# A nanobody at the helix and loops of an aminotransferase

The target is a class IV aminotransferase from Calidithermus, possibly a single domain of it.

Target sequence: MTRINGEPVGTPLPESLWHGFFVFTTLRLEAGEPLWLPEHLERLRRHARALGIAFPGFGALEREVEHYRRSRAGLLLRLAVAPEGYASSAPKPG

Starting nanobody, numbered sequentially rather than by an antibody scheme: QVQLVESGGGLVQAGGSLRLSCAASGSTSGINYMGWYRQAPGKQRDFLAVINSGGGARYADSVKGRFTISRDNAKNTAYLQMNSLKVEDTAVYYCAALQRLGGISDYWGQGTQVTVSS

Backbone model:
């Protein structure tokens, strides 16, 4: 499942949407708990600033994490930031 | 392990030019981005320019038209050409690289002083 700027999309995030400049982090959700979330978000913020990309704010990304927390347990969640906005995705169940 | 070594800093008169180099060594596979930053005394570190492996570049508004970033992928080296230098460009200039191998790691050089005199 993929979301862009807080909205669900009907297709996986195409790599072409993020041409050239993006940063990401992958975190674990265990029993609905995001592991190491503050560290992940701070690293993501630091890396976004290193590329000269506007950071969407901790609140926006925390809302994305909360969306996946309610939906699944024991997952890997990817958060990405690029000049065009931010995205979140989780692997489909296997 | 990536080591970054900056060179080319120094003293230059206002209106002059300077070219900085940043050579990456060590485990350099997966370096997707190299960039330049500066920090004046008492200020936060400012983003200047970044270049990706395909040669695309982004610039801070304050340096567009005066600074040009370039990259030699074979040498794992990034360059910053600085033209029309102003006294307010005086700072320590840092190189950084972002490496993507499973996750993203950042590496920073020790910095090189650029001093622009009037």
């Amino acid at each position: 499942m993929t979301r862009i700027n807080g909205e669900p999309v009907g297709t996986p995030l195409p790599e072409s949407l993020w041409h050239g400049f993006f940063v990401f982090t992958t975190l674990r959700l265990e029993a609905g708990e995001p592991l190491w979330l503050p560290e992940h978000l701070e690293r993501l913020r630091r890396h976004a600033r290193a590329l000269g990309i506007a950071f969407p704010g901790f609140g926006a990304l925390e809302r994305e994490v909360e969306h996946y927390r309610r939906s699944r347990a024991g997952l890997l969640l990817r958060l990405a930031v690029a000049p065009e906005g931010y995205a979140s995705s989780a692997p489909k169940p296997g | 392990q990536v080591q970054l070594v900056e060179s080319g800093g120094g003293l230059v008169q206002a209106g002059g030019s300077l070219r900085l180099s940043c050579a990456a060594s060590g485990s350099t596979s997966g370096i997707n981005y190299m960039g330049w930053y500066r920090q004046a005394p008492g200020k936060q570190r400012d983003f200047l320019a970044v270049i990706n492996s395909g040669g695309g570049a982004r610039y801070a508004d304050s340096v567009k038209g005066r600074f040009t970033i370039s990259r030699d992928n074979a040498k794992n080296t990034a360059y910053l050409q600085m033209n029309s230098l102003k006294v307010e460009d005086t700072a320590v200039y840092y190189c950084a690289a972002l490496q993507r191998l499973g996750g993203i790691s950042d590496y920073w050089g020790q910095g090189t002083q650029v001093t622009v005199s009037s």

Nothing here has been measured: every structure and every effect on binding is a prediction.

## The CDRs and the target's helical face

If only gains in binding are worth keeping, does Y33M with A57G, R58Y and L98R qualify? It doesn't; predicted binding falls sharply. In the starting design, our first incumbent, binder Tyr33 hydrogen-bonds to the backbone of target Gly20 and Phe22, and binder Arg58 to that of target Leu51 and Gly52. Binder Leu98 rests on target Leu51, while binder Ala57 only grazes target Phe21. The mutant has no reliable pose, and the blame cannot be divided among four replacements.

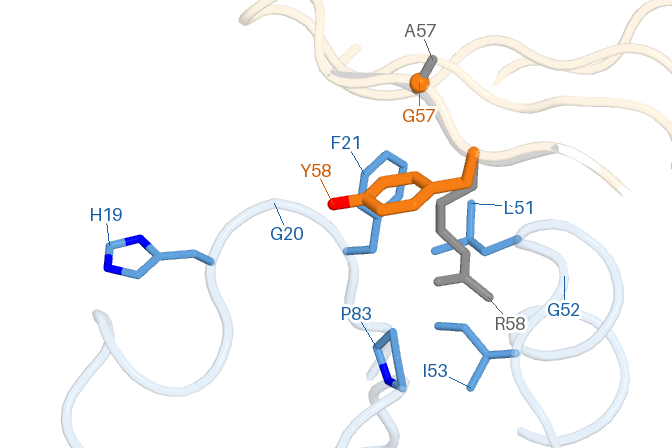
R58Y and A57G laid onto the earlier pose near target Phe21, Leu51, Gly52 and Pro83, with old side chains gray, new ones orange and target residues blue. Throughout, dashed lines are the polar contacts of just the one model drawn; the text follows the consensus of the predictions, so the two can differ.

Is D106E better, worse or the same as the incumbent? Worse, by prediction. In CDR3, binder Asp106 forms a salt bridge with target Arg46 and both touches and hydrogen-bonds to target His47. Glutamate keeps the salt bridge and the packing but loses the hydrogen bond. Its extra methylene probably carries the carboxylate too far to serve both partners.

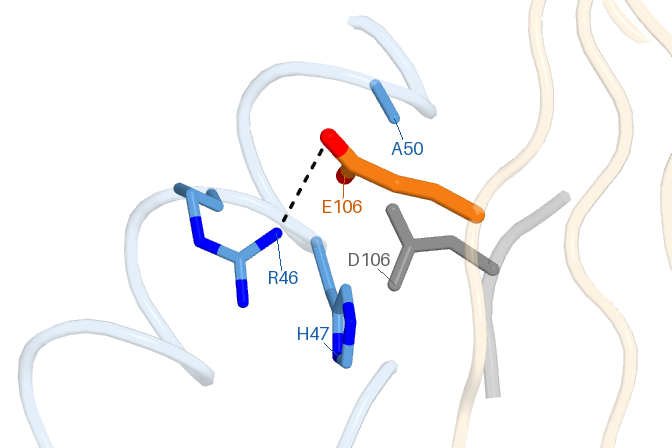
D106E beside target Arg46, His47 and Ala50.

Does D106N hold the target more tightly? Seemingly not; its predicted grip loosens greatly, and the mutant finds no dependable pose. Asparagine is about the size of aspartate but is neutral, so it cannot form a salt bridge with target Arg46. Together with the glutamate result, this suggests that charge matters most here and length refines the fit.

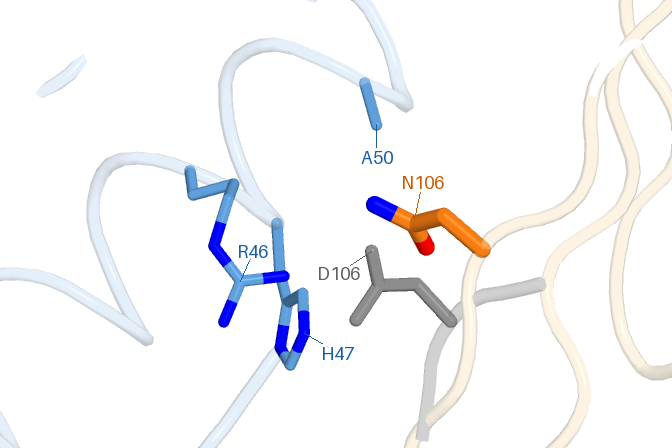
D106N with target Arg46, His47 and Ala50.

Does the combination of R58N, R100Y and D106E earn a place? It doesn't; computed binding drops steeply, and the pose becomes uncertain. Binder Arg100 had been lying against target Phe22 and Phe24. D106E is already a known cost, and asparagine at 58 probably lacks arginine's reach to the target backbone, but the individual effects are tangled.

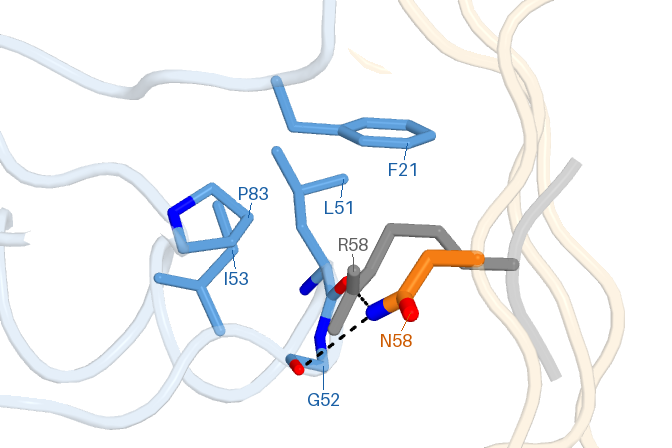
R58N near target Phe21, Leu51, Gly52 and Pro83.

How does Y33F with R58E and I104F compare with the incumbent? It is predicted to be far worse, with no trustworthy pose. Binder position 33 loses its hydroxyl and position 58 reverses its charge. A larger ring also replaces binder Ile104, which nestles against target Val23, Phe24 and His47. Any of these could disturb the fit.

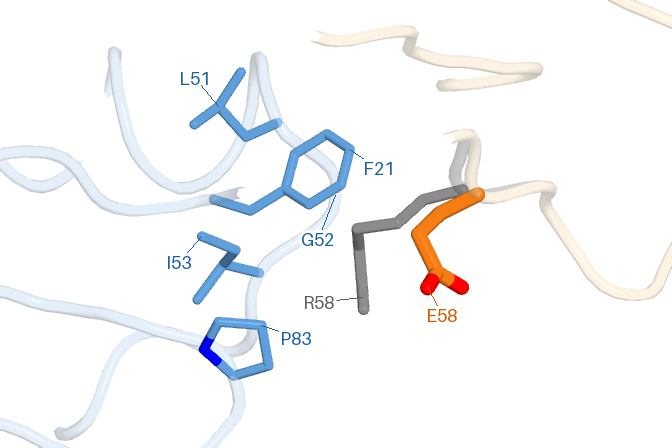
R58E laid onto the earlier pose near target Phe21, Leu51, Gly52 and Pro83.

## CDR3 beside Phe22 and Phe24

Does R100Y alone tighten the hold? Seemingly yes; predicted binding improves, and this mutant becomes the incumbent. Like the arginine before it, binder Tyr100 lies against target Phe22 and Phe24, and it adds a hydrogen bond to the backbone of Phe22. An aromatic ring plausibly suits these two phenylalanines better than a flexible, charged chain does. The earlier triple mutant gave no sign of this benefit.

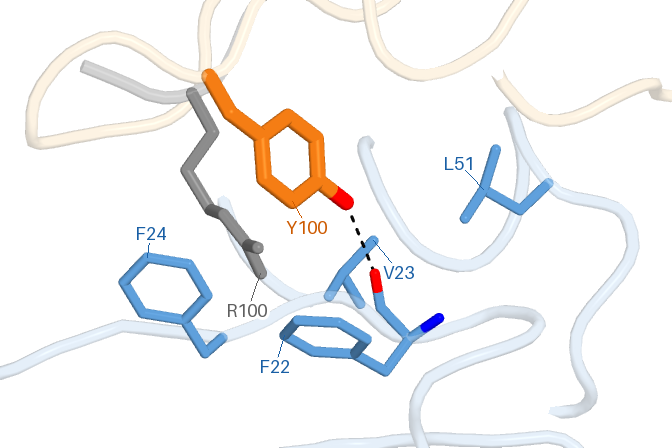
R100Y among target Phe22, Val23, Phe24 and Leu51.

Does G103T make the cut? It doesn't; predicted binding is flat, so glycine stays. Binder Gly103 has no consistent contact with the target, and threonine merely brushes target Phe24. There seems to be room for a small side chain here, with little for it to grip.

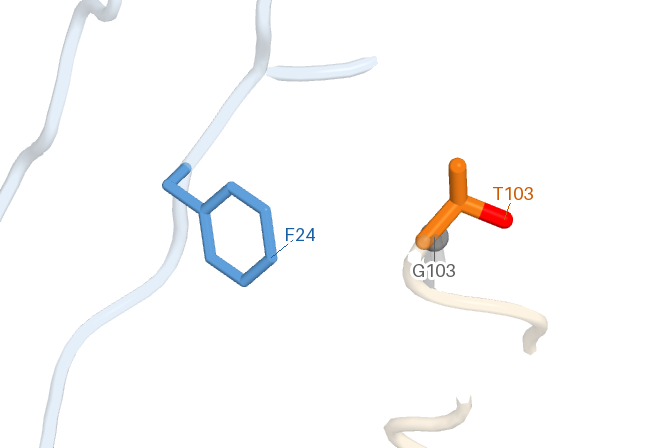
G103T next to target Phe24.

## CDR1 and CDR2 around Phe21

Is R58Y on its own better, worse or the same? Much worse, in the prediction, with no settled pose. Binder Arg58 in CDR2 does two jobs: it lies against target Phe21 and Pro83, and it hydrogen-bonds to the backbone of target Leu51 and Gly52, where a helix gives way to a loop. Helix ends often expose carbonyl oxygens that suit arginine's positive charge and multiple donors. Tyrosine offers a packing surface but probably cannot reproduce those bonds.

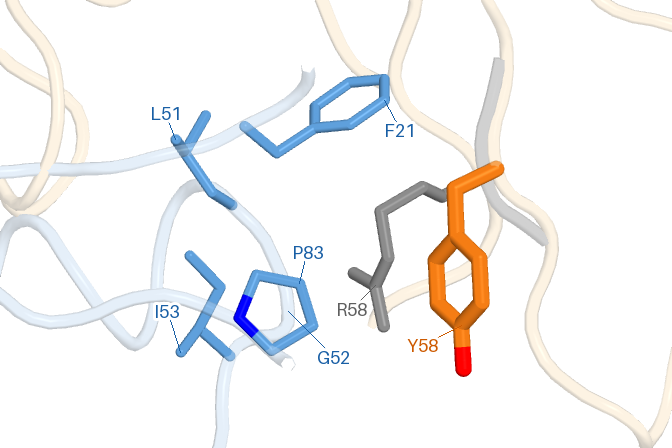
R58Y laid onto the earlier pose beside target Phe21, Leu51, Gly52 and Pro83.

Does the mutant carrying Y33I, I51K, A57P and R58S grip more firmly? Seemingly not; its modelled hold is far weaker, and it cannot be placed with confidence. Binder Ile51 and Ala57 only skim target Phe21, though lysine and proline could alter the shape of CDR2. Isoleucine at 33 and serine at 58 also remove two side chains that bond to the target backbone. Losing Arg58 is a likely contributor.

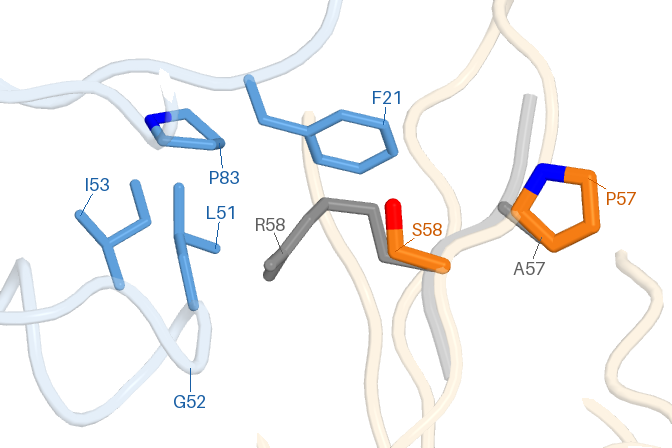
R58S and A57P laid onto the earlier pose near target Phe21, Leu51, Gly52 and Pro83.

Is the set N32K, I51V, A57T and G102D worth keeping? It is; predicted binding goes up, and all four pass into the new incumbent. Binder Lys32 in CDR1 reaches target Phe22, whereas asparagine made no lasting contact. Binder Val51 loses a faint touch on target Phe21, while binder Thr57 and Asp102 remain at the fringes of target Phe21 and Phe24, respectively. The lysine contact is the clearest addition, but no replacement is tested alone, so the credit belongs to the group.

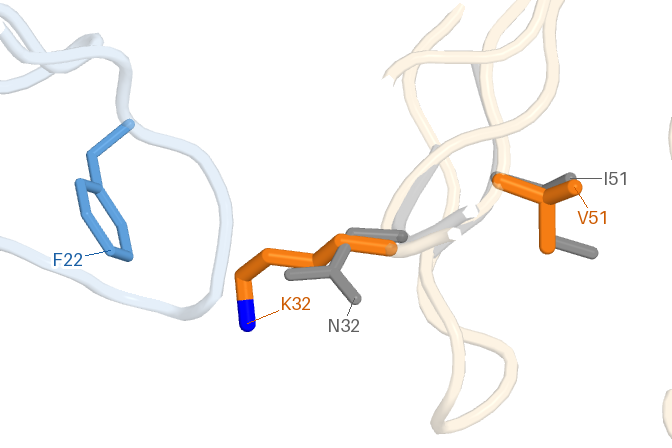
N32K and I51V, shown with target Phe22.

Where does R58W stand against the incumbent? Far below it in predicted binding, and without a credible pose. Tryptophan could in principle cover target Phe21 and Pro83, but it is rigid, uncharged and has only one side-chain donor. As with tyrosine, an aromatic surface appears to be a poor trade for binder Arg58's bonds to the target backbone.

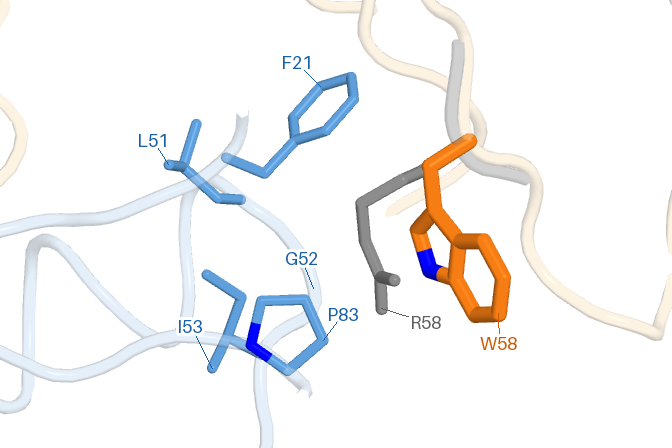
R58W laid onto the earlier pose by target Phe21, Leu51, Gly52 and Pro83.

Does Y33V hold on more tightly? Seemingly not; its predicted grip stays similar, and the incumbent keeps tyrosine. Binder Val33 still touches target Phe21 and Leu51 but gives up the hydrogen bonds to target Gly20 and Phe22, along with the packing on Gly20. Binder Lys32 also leaves target Phe22, and binder Leu98 leaves target Ala50. That so much can go at no evident cost suggests the hydrophobic contact is the useful part of position 33.

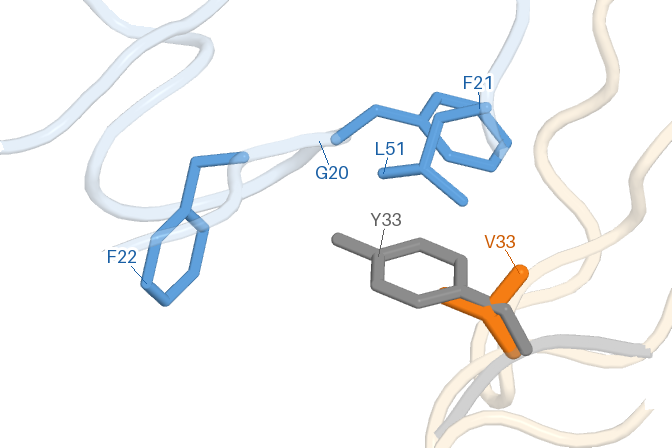
Y33V among target Gly20, Phe21, Phe22 and Leu51.

Does Y33W qualify as an improvement? It doesn't; computed binding plunges, and no convincing pose emerges. Binder Tyr33 sits between the target's Gly20 to Phe22 loop and its Leu51. Since valine manages without the hydrogen bonds, their loss is an unlikely explanation. More probably, the broad indole ring does not fit.

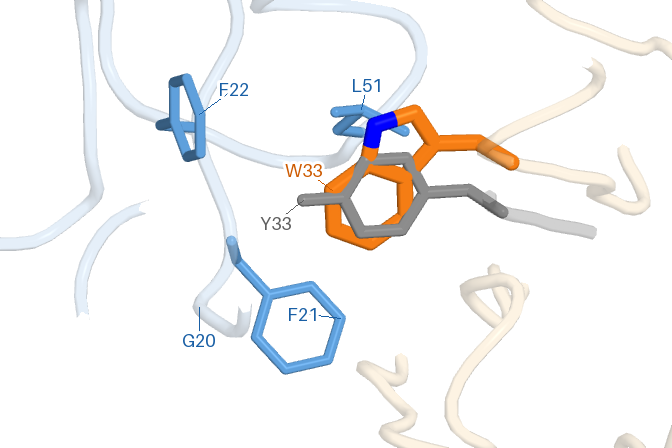
Y33W with target Gly20, Phe21, Phe22 and Leu51.

## The hydrophobic patch from Leu51 to Phe24

Is Y33V together with L98F and G103T better, worse or the same? Better, by prediction, and the incumbent takes on all three. Binder Phe98 covers target Ala50 and Leu51, as leucine did. Binder Val33 keeps target Phe21 and Leu51 but lacks tyrosine's hydrogen bonds, binder Thr103 grazes target Phe24 and Arg43, and binder Lys32 loses target Phe22.

Y33V and G103T were each neutral alone, which points toward L98F or the combination. Perhaps the larger ring at 98 uses space freed at 33, since both border target Leu51, but the contacts do not establish this.

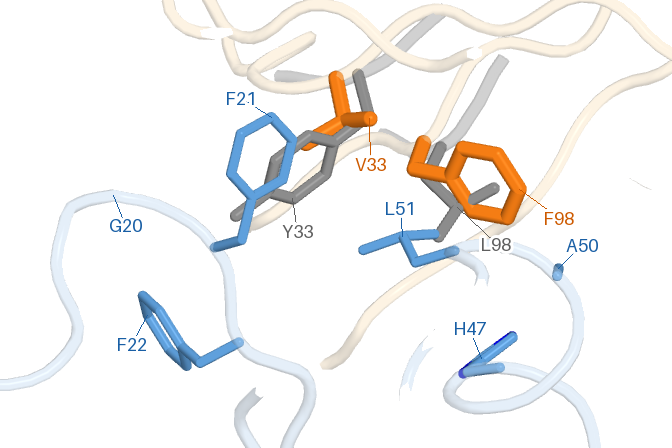
Y33V and L98F around target Phe21, Phe22, His47, Ala50 and Leu51.

Does I104T strengthen the hold? Seemingly not; the predicted grip is much looser. Binder Ile104 packs against target Val23, Phe24 and His47, while its backbone hydrogen-bonds to target Arg43. Threonine, smaller and polar, keeps none of these reliably. In CDR2, binder Asn52 and Arg58 also lose backbone hydrogen bonds to target Gly20 and Leu51, respectively. The isoleucine therefore seems to anchor the wider pose.

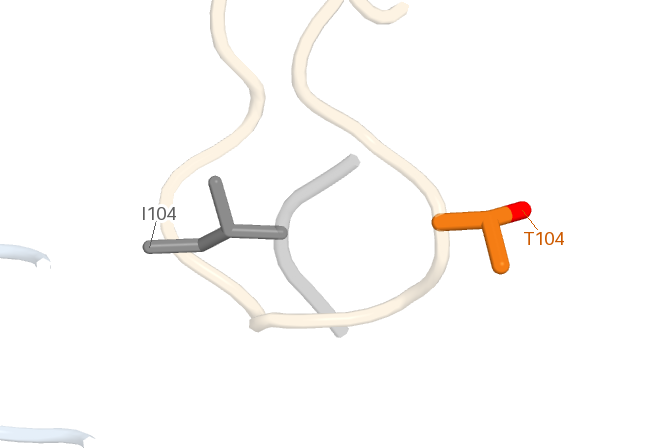
I104T with the old binder laid onto the new pose and no target residues drawn.

## CDR2 and CDR3 along the target's loops

Does N52F with F98N, Y100F and D102Y make the grade? It doesn't; predicted binding falls a long way, leaving the pose unresolved. Phenylalanine side chains cannot supply the hydrogen bonds that binder Asn52 and Tyr100 make to the backbone of target Gly20 and Phe22. Asparagine at 98 replaces a hydrophobic contact with a polar group, and tyrosine at 102 adds bulk near target Phe24. Which matters most is unknown.

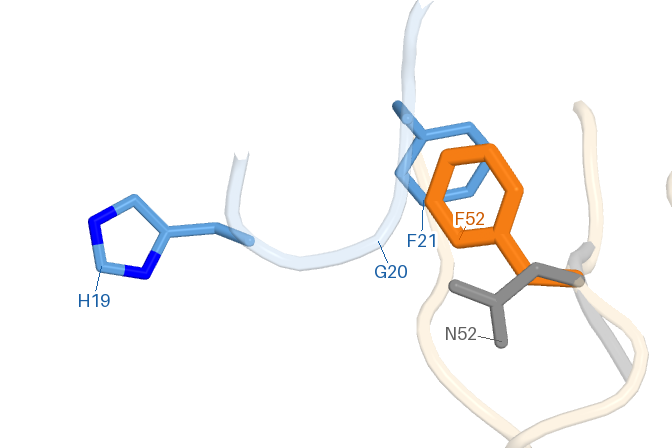
N52F laid onto the earlier pose beside target His19, Gly20 and Phe21.

How does G56L fare against the incumbent? About the same in predicted binding, so it is not carried forward. Binder Gly56 skims target Phe21, and leucine adds only a light touch on target Gly20. The position appears too peripheral for extra hydrophobic bulk to pay.

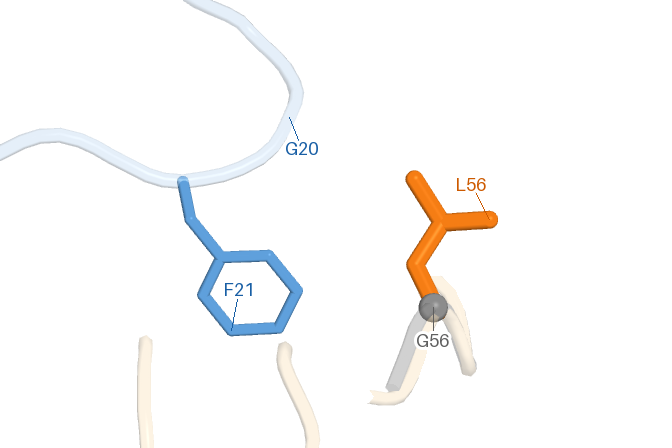
G56L near target Gly20 and Phe21.

Does V51I with R58N and F98L cling more tightly? Seemingly not; its computed grip weakens severely, and its placement is unreliable. Binder positions 51 and 98 simply return to their starting residues, both compatible with a defined pose in earlier designs. Suspicion falls mainly on the loss of binder Arg58 and its bonds to target Leu51 and Gly52, although this mutant does not isolate it.

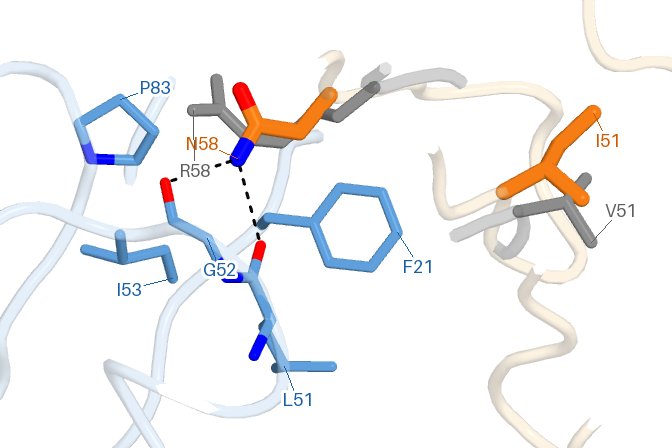
R58N and V51I with target Phe21, Leu51, Gly52 and Pro83.

Does the trio of V51T, N52P and Y100N deserve a place? It doesn't; predicted binding is far lower, with no firm pose. Binder Val51 has little contact to lose, but proline at 52 cannot donate a hydrogen bond to target Gly20 and may bend CDR2. Asparagine at 100 also removes the ring lying against target Phe22 and Phe24. Either loss could contribute.

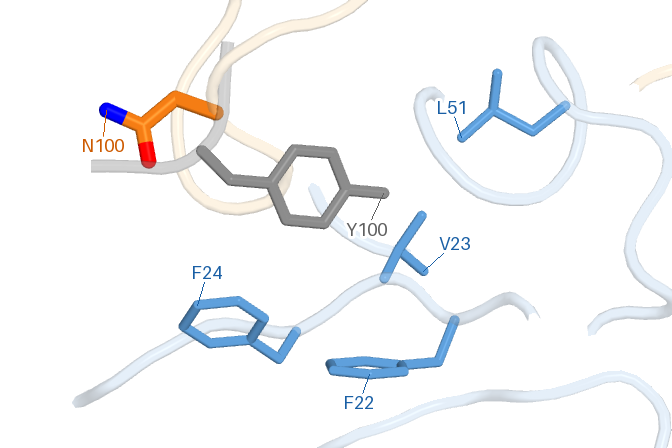
Y100N among target Phe22, Val23, Phe24 and Leu51.

## What this target wants

The best design carries N32K, Y33V, I51V, A57T, L98F, R100Y, G102D and G103T. It is predicted to bind far better than the starting nanobody, with a confidently modelled interface.

Its sequence is: QVQLVESGGGLVQAGGSLRLSCAASGSTSGIKVMGWYRQAPGKQRDFLAVVNSGGGTRYADSVKGRFTISRDNAKNTAYLQMNSLKVEDTAVYYCAAFQYLDTISDYWGQGTQVTVSS

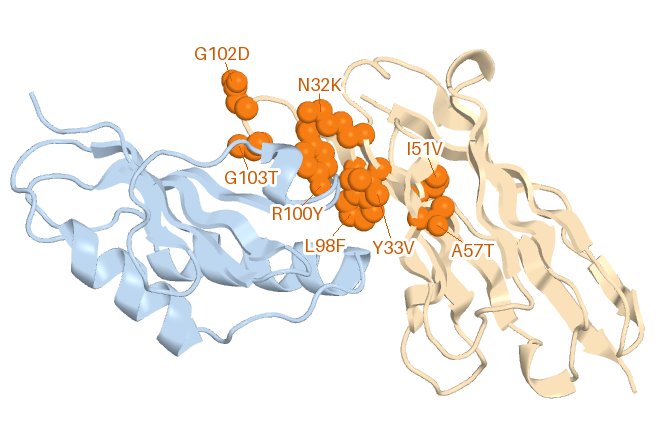
The final complex, with the target pale blue, the binder pale orange and side chains that differ from the start as orange spheres.

The predictions favor a hydrophobic center held by a few well-placed polar groups. Binder position 58 wants arginine, to bond to the backbone of target Leu51 and Gly52. Position 106 wants aspartate, short and negative, for target Arg46 and His47. Position 104 favors a branched hydrophobe, isoleucine, against target Val23, Phe24 and His47, and position 100 favors tyrosine against target Phe22 and Phe24.

Around target Ala50 and Leu51, binder Val33 and Phe98 do well together, alongside the untested framework contacts from binder Tyr37 and Phe47. Binder Val50 and Asn52 cover target Phe21, with the asparagine also bonding to target Gly20.

The predictions argue against replacing binder Arg58, lengthening or neutralizing Asp106, putting polar threonine at 104 or crowding position 33 with tryptophan. Side chains added singly at the rim, at binder positions 56 and 103, are tolerated but bring no expected gain.